Target, a ParA family protein from Gammaproteobacteria: MCVSATVCSKGGVGKTTSTANLGGLLADAGFRVLLIDLDSQPTLSSYYELSQPAPGGVYELLATDLVDLDQIISKTAIPNLDIVVSNDYRNQLQQLLLNAPNGRFRLIGLLDRFSDRYDAILKRI

Starting design, a 90-residue helical minibinder: SARLRAMEIALKMGEADANSPNEDKADTALLIVDIVLQLIPKFVHDKDLRDDIFSRLDNILDGLEANPAADQEKAAYLRSRYNALYGAYN

Computed backbone of the complex, before any changes:
Amino acid sequence: MCVSATVCSKGGVGKTTSTANLGGLLADAGFRVLLIDLDSQPTLSSYYELSQPAPGGVYELLATDLVDLDQIISKTAIPNLDIVVSNDYRNQLQQLLLNAPNGRFRLIGLLDRFSDRYDAILKRI
Amino acid sequence: SARLRAMEIALKMGEADANSPNEDKADTALLIVDIVLQLIPKFVHDKDLRDDIFSRLDNILDGLEANPAADQEKAAYLRSRYNALYGAYN
């Protein structure tokens, strides 16, 4: 069973550092870790150097009917640590989720696909 | 092992943050309890180690439950998950 946890950030740099440190700690221990940066301010996404950036990110995860996870999951320079980057630069996801009755269910349905590839998923909101 | 060291570091973070008046630190302690509870059945098989981890989680949850800066709905949920997992082993 995949470990999944949500970090609700109100305040900034300290919480981003804690999420990043926990993700790195788990990855260093040999867990396959996925970070999902749902914050419109891409501070978690800026924390890591990307060795294999994907063309998409959290916007495509939630706003489109994307079926190819390789188009939205970037690999960081840290082994075992991948990220869906924050790329909602126009801050459109909040309005899309309010207007789309199925918006939240997209993430729930995709978690099963993530759990096949990852041992831990950390979501930052 | 590397996984047990990672768990020890996480537990120390949770113990330090559970009683903090800072909402971000209290939220971090809640995250740590959530993660550690899920890791126990996957790789903590030694009974003495598992009992120690349960005792530390109990103390972290006690701190969070008494902490007005902590999300009490999430703390209650995690306490319920702790009780279910503890009962499965005892």

At the outset, binder helices 1 and 2 cover a hydrophobic patch formed by target Leu22, Leu25, Phe31 and Leu122, while two binder aspartates pair with target Lys15. Nothing here is measured; structures and outcomes alike are predictions.

## Variant 1: D27A

Compared with the starting design, the binder carrying D27A shows little change in predicted affinity. Asp27 in helix 2 forms a salt bridge with target Lys15, whereas alanine only grazes target Cys8. Binder Asp24 also loses its bridge to Lys15, suggesting that neither pairing is essential.

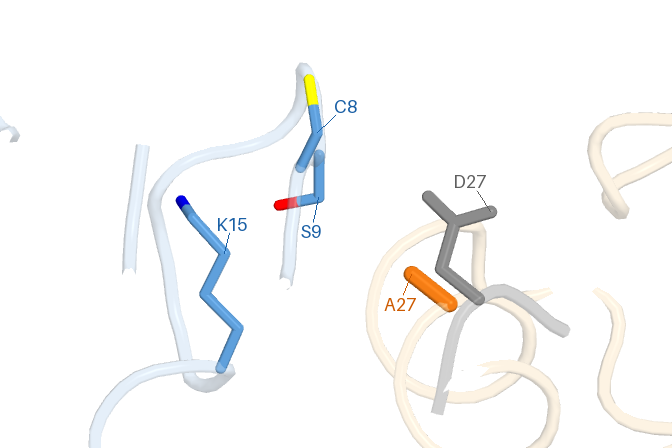
D27A, with the old side chain gray, the new one orange, and target Cys8, Ser9 and Lys15 blue. The close-ups each come from a single predicted structure, whose polar contacts are dashed; the text goes by what most predictions agree on, which may be fewer bonds.

## Variant 2: R3Q

Introduced into this binder, R3Q is predicted to be neutral for binding. Arg3 in helix 1 lies against target Ala29 and Phe31. Glutamine keeps only the Phe31 contact, which appears sufficient in this pose.

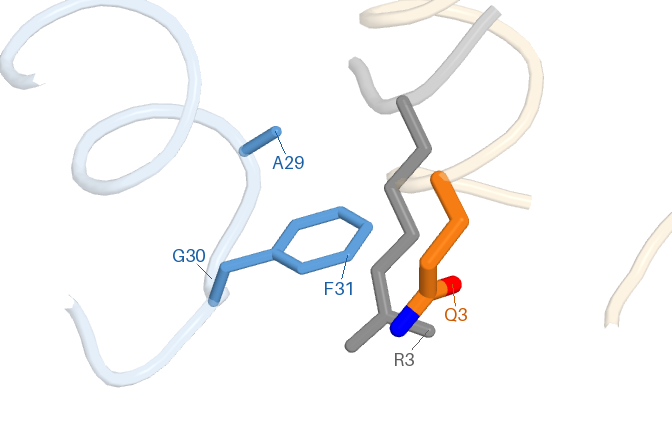
R3Q beside target Ala29, Gly30 and Phe31.

## Variant 3: F43H

For F43H, modelled binding is level with the running best. Histidine in helix 2 meets target Phe31 as phenylalanine does, so either flat ring seems to serve.

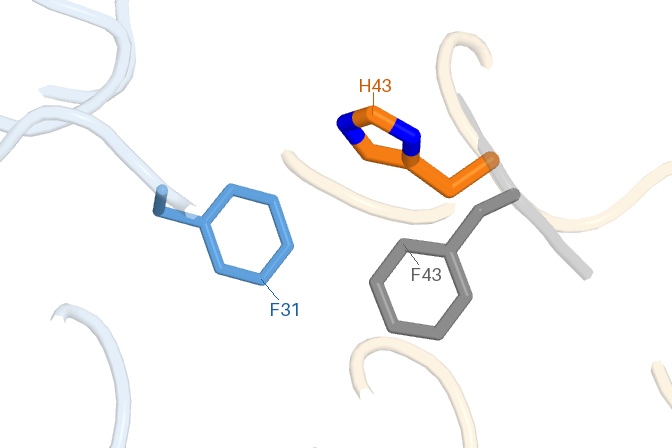
F43H beside target Phe31.

## Variant 4: I9V

The I9V variant is predicted to bind about as well as the running best. Valine, one carbon smaller, still reaches target Leu25 from helix 1.

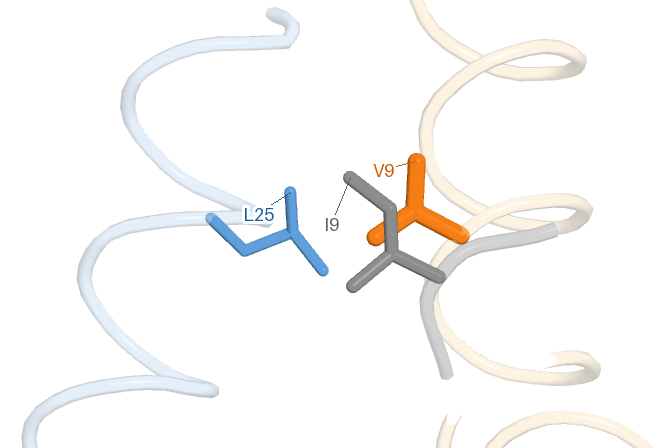
I9V with target Leu25.

## Variant 5: E23N

Introducing E23N leaves computed affinity essentially unchanged. Glu23 in helix 2 only brushes target Lys10 and Lys15, and asparagine makes no lasting contact. The starting design remains the running best.

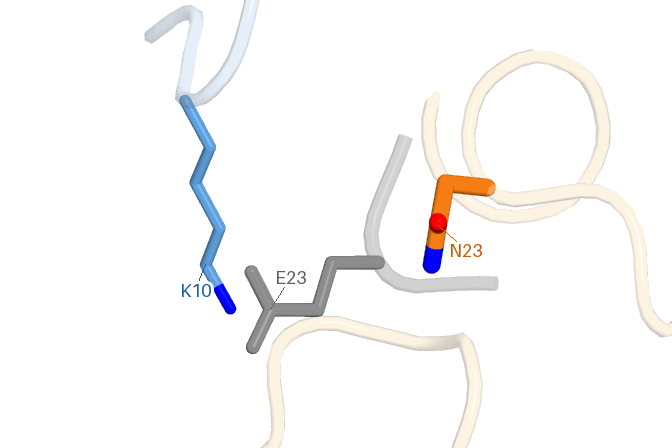
E23N with target Lys10.

## Variant 6: D17F

One would expect the D17F variant to bind far more tightly than the running best. Neither aspartate nor phenylalanine at this helix 1 position touches the target steadily, so direct contacts do not explain the gain.

The pose shifts: binder Met7 reaches target Phe31, and binder Leu31 trades target Ala5 and Val7 for Thr19 and Leu122. Replacing a charge with a hydrophobic ring may favor this seating indirectly. D17F is carried forward.

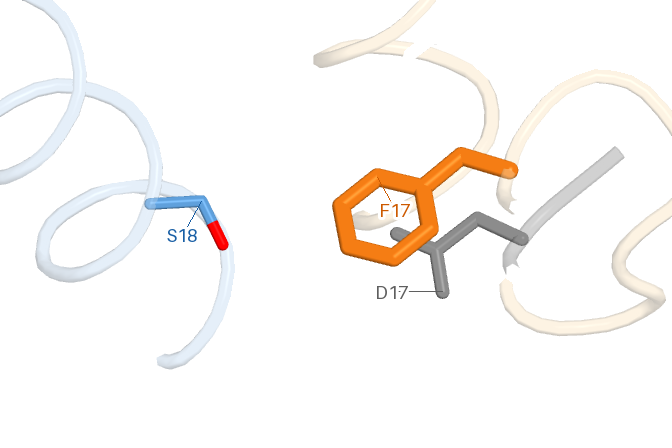
D17F with target Ser18.

## Variant 7: R3M+D24Q

In comparison to the running best, the binder carrying R3M+D24Q shows a large loss of predicted affinity. Beforehand, Arg3 hydrogen-bonds to the backbone of target Gly30 and rests on Phe31, while Asp24 in helix 2 touches target Gly14 and Lys15. The variant cannot be placed reliably, so its contacts are unknown and neither mutation can be singled out.

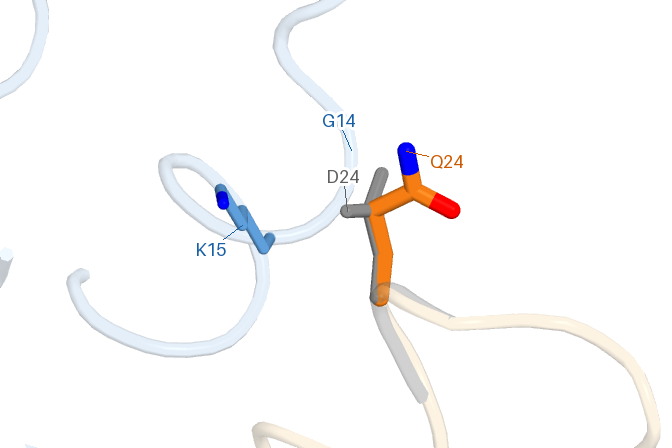
D24Q with target Gly14 and Lys15, the variant laid onto the earlier design's pose.

## Variant 8: A10I

In this binder, A10I is a predicted improvement for binding. Ala10 in helix 1 scarcely reaches target Leu22 and Leu25, whereas isoleucine settles against Leu22. Burying more hydrophobic surface there plausibly outweighs the contacts that binder Ala6 and Ile9 lose with target Leu25. A10I joins D17F in the running best.

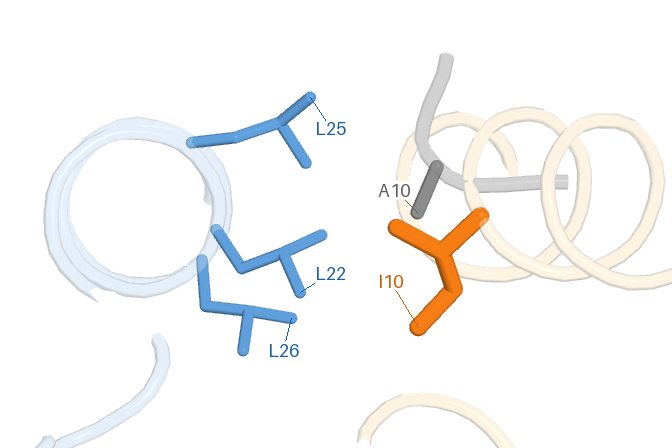
A10I facing target Leu22, Leu25 and Leu26.

## Variant 9: R3Y+Y77D

For R3Y+Y77D, computed binding falls far below the running best. Tyr3 keeps target Phe31 but exchanges the Gly30 hydrogen bond for one to target Asp119. In helix 4, Tyr77 covers target Ile108, a nonpolar contact that the short, charged aspartate gives up. The pose shifts, and either mutation could be responsible.

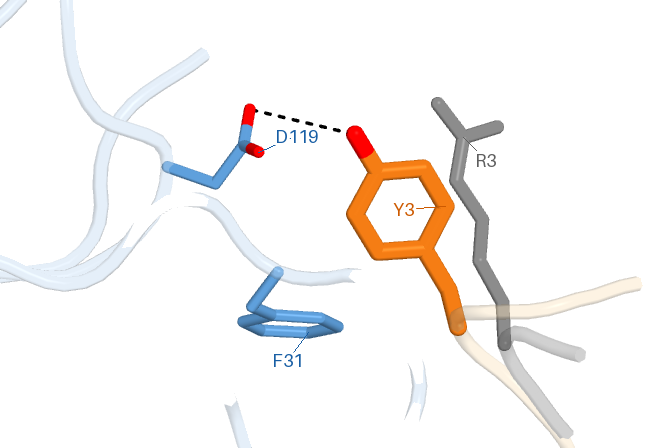
R3Y with target Phe31 and Asp119, the old binder laid onto the new pose.

## Variant 10: I10F

The I10F variant is predicted to bind far less avidly than the running best. Phenylalanine touches target Leu25 and Leu26 as well as Leu22, but the binder moves, losing the hydrogen bond from its Arg3 to target Gly30 and the salt bridge from its Asp34 to target Lys123. The rigid ring probably cannot fit without displacing the rest of the interface.

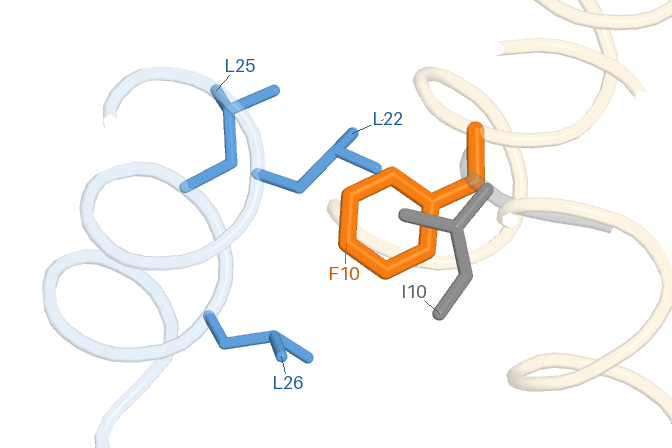
I10F facing target Leu22, Leu25 and Leu26.

## Variant 11: R3M

Introducing R3M alone sharply decreases predicted affinity. Methionine retains the contact with target Phe31 but cannot donate a hydrogen bond to Gly30. The pose shifts, and binder Thr28 loses its hydrogen bond to target Ser18. Nonpolar contact at position 3 thus seems insufficient here; the tolerated R3Q belongs to the starting pose, which lacks the Gly30 bond.

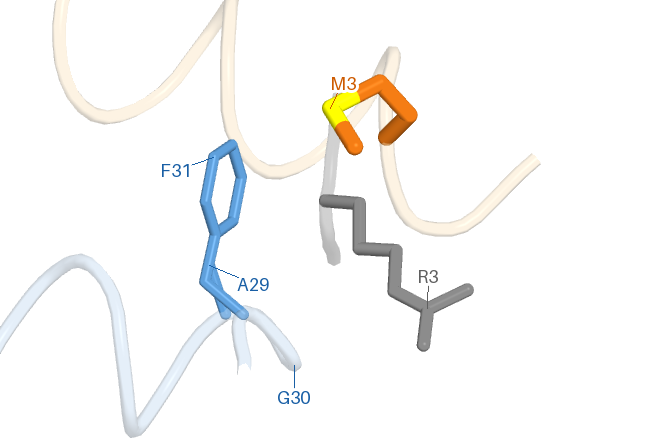
R3M beside target Ala29, Gly30 and Phe31.

## Variant 12: M13Q+K74E

One would expect the M13Q+K74E variant to bind more tightly than the running best. Position 13 in helix 1 only skims target Leu22 with either side chain. In helix 4, Lys74 has no steady partner, but glutamate forms a salt bridge with target Arg104; binder Asp27 also regains its bridge to target Lys15. The charge reversal is an attractive explanation, though it is not tested alone. Both mutations are carried forward.

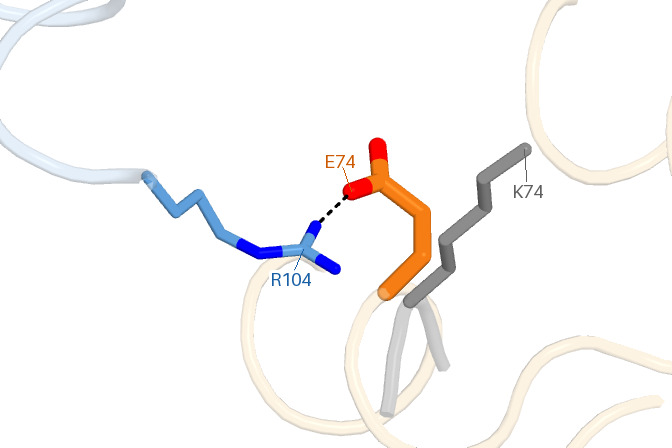
K74E with target Arg104.

## Variant 13: Q38F

Relative to the running best, the binder carrying Q38F shows a large loss of modelled affinity. Gln38 in helix 2 hydrogen-bonds to the backbone of target Ile121, in a strand. Phenylalanine lies against target Ser115, Asp119 and Ile121 but offers no such bond, probably leaving polar groups covered and unpaired. Binder Met7 also loses contact with target Phe31.

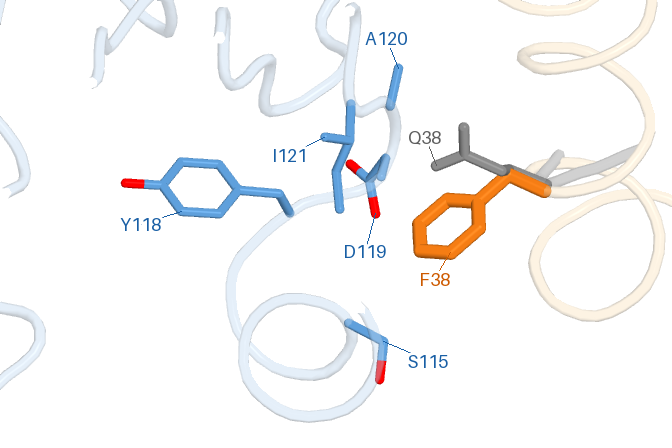
Q38F with target Ser115, Tyr118, Asp119, Ala120 and Ile121.

## Variant 14: I9T

Introduced into this binder, I9T is a neutral change for predicted binding. Ile9 rests on target Leu25 in the running best, and the smaller, more polar threonine hardly reaches it. That contact appears dispensable, and the mutation is not kept.

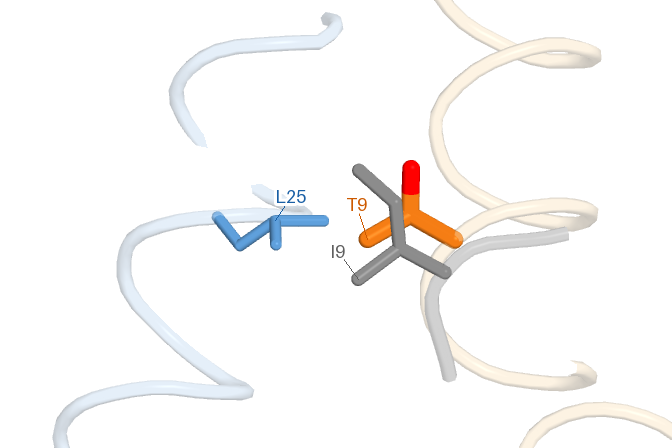
I9T with target Leu25.

## Variant 15: I10Q+I35L

For I10Q+I35L, predicted binding is a regression from the running best. Gln10 adds contacts with target Leu25 and Leu26 and a hydrogen bond to the Leu22 backbone. Leu35 in helix 2 keeps isoleucine's partners, target Leu26 and Leu122, and adds Leu22. Burying an amide among leucines may cost more than these contacts return, although the altered shape at position 35 could also be responsible.

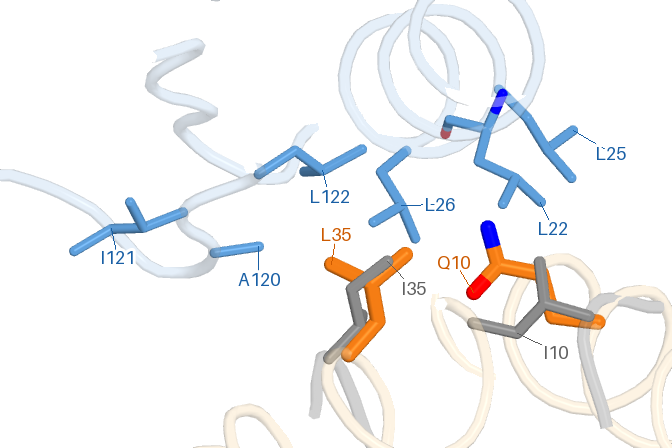
I10Q+I35L with target Leu22, Leu25, Leu26 and Ala120 through Leu122.

## Variant 16: D27A

The D27A variant, now made in a different background, is predicted to bind about as well as the running best. Alanine still touches target Lys15 but forfeits the salt bridge, again suggesting that this pairing contributes little. Asp27 stays.

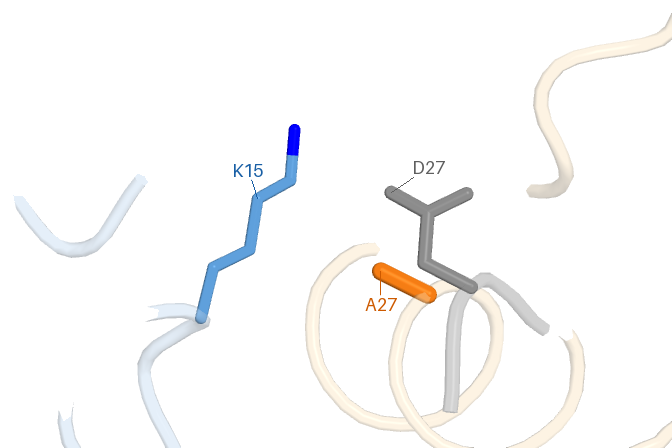
D27A with target Lys15.

## Variant 17: R3K+E73A

Introducing R3K+E73A leaves computed affinity about the same. Lys3 lies against target Gly30 and Phe31 without arginine's backbone hydrogen bond, while position 73 in helix 4 only grazes target Arg104 before and after. Set beside R3M, this hints that positive charge matters more than that particular bond, though E73A complicates the comparison. Neither mutation is kept.

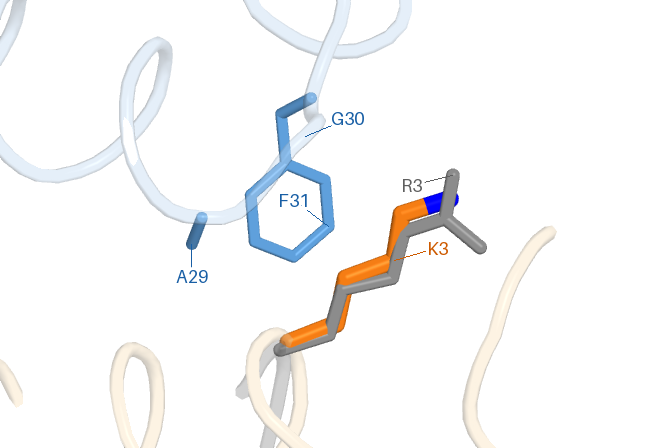
R3K beside target Ala29, Gly30 and Phe31.

## Variant 18: I10M

One would expect the I10M variant to bind about as tightly as the running best. Methionine keeps target Leu22 and adds Leu26, while binder Met7 loses target Phe31. A flexible nonpolar chain presumably adapts where a phenyl ring cannot. Ile10 stays.

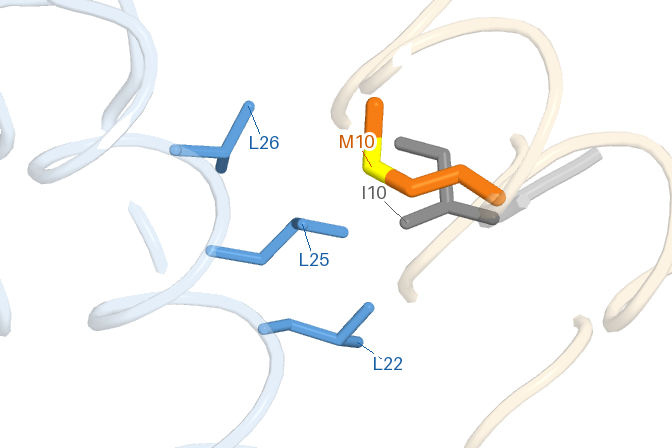
I10M facing target Leu22, Leu25 and Leu26.

## The resulting design

The overall best carries A10I+M13Q+D17F+K74E and is predicted to bind far better than the starting design, with a confidently modelled interface.

Final sequence: SARLRAMEIILKQGEAFANSPNEDKADTALLIVDIVLQLIPKFVHDKDLRDDIFSRLDNILDGLEANPAADQEEAAYLRSRYNALYGAYN

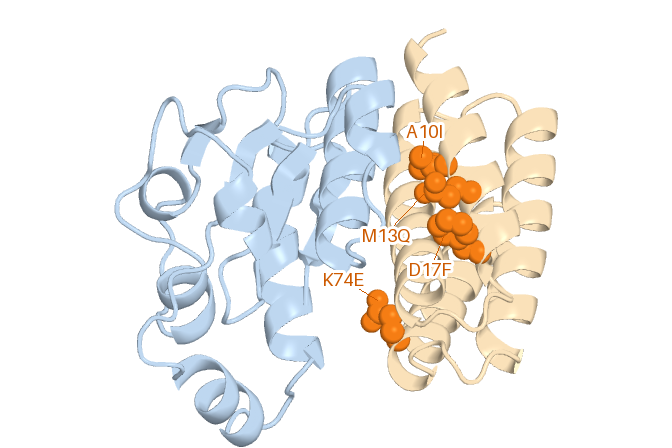
The final complex, target pale blue and binder pale orange, with side chains that differ from the start as orange spheres.

The predictions favor an aliphatic core, with binder Ile10, Leu31, Ile32 and Ile35 covering target Leu22, Leu26 and Leu122. Isoleucine or methionine suits position 10. Phenylalanine is strongly preferred to aspartate at position 17, apparently for indirect reasons.

Around that core, they favor polar partners: arginine, or perhaps lysine, at position 3 beside target Gly30 and Phe31; glutamine at 38 for the backbone of target Ile121; and glutamate at 74 facing target Arg104, supported only in combination with binder Gln13. Binder positions 9, 23, 27 and 43 tolerate the substitutions tried.

They argue against phenylalanine at 10 or 38 and methionine at 3, and against the pairs R3Y+Y77D and I10Q+I35L. On this target, a side chain that touches more residues can still lower predicted affinity, particularly if it unseats the binder or covers a polar group without pairing it.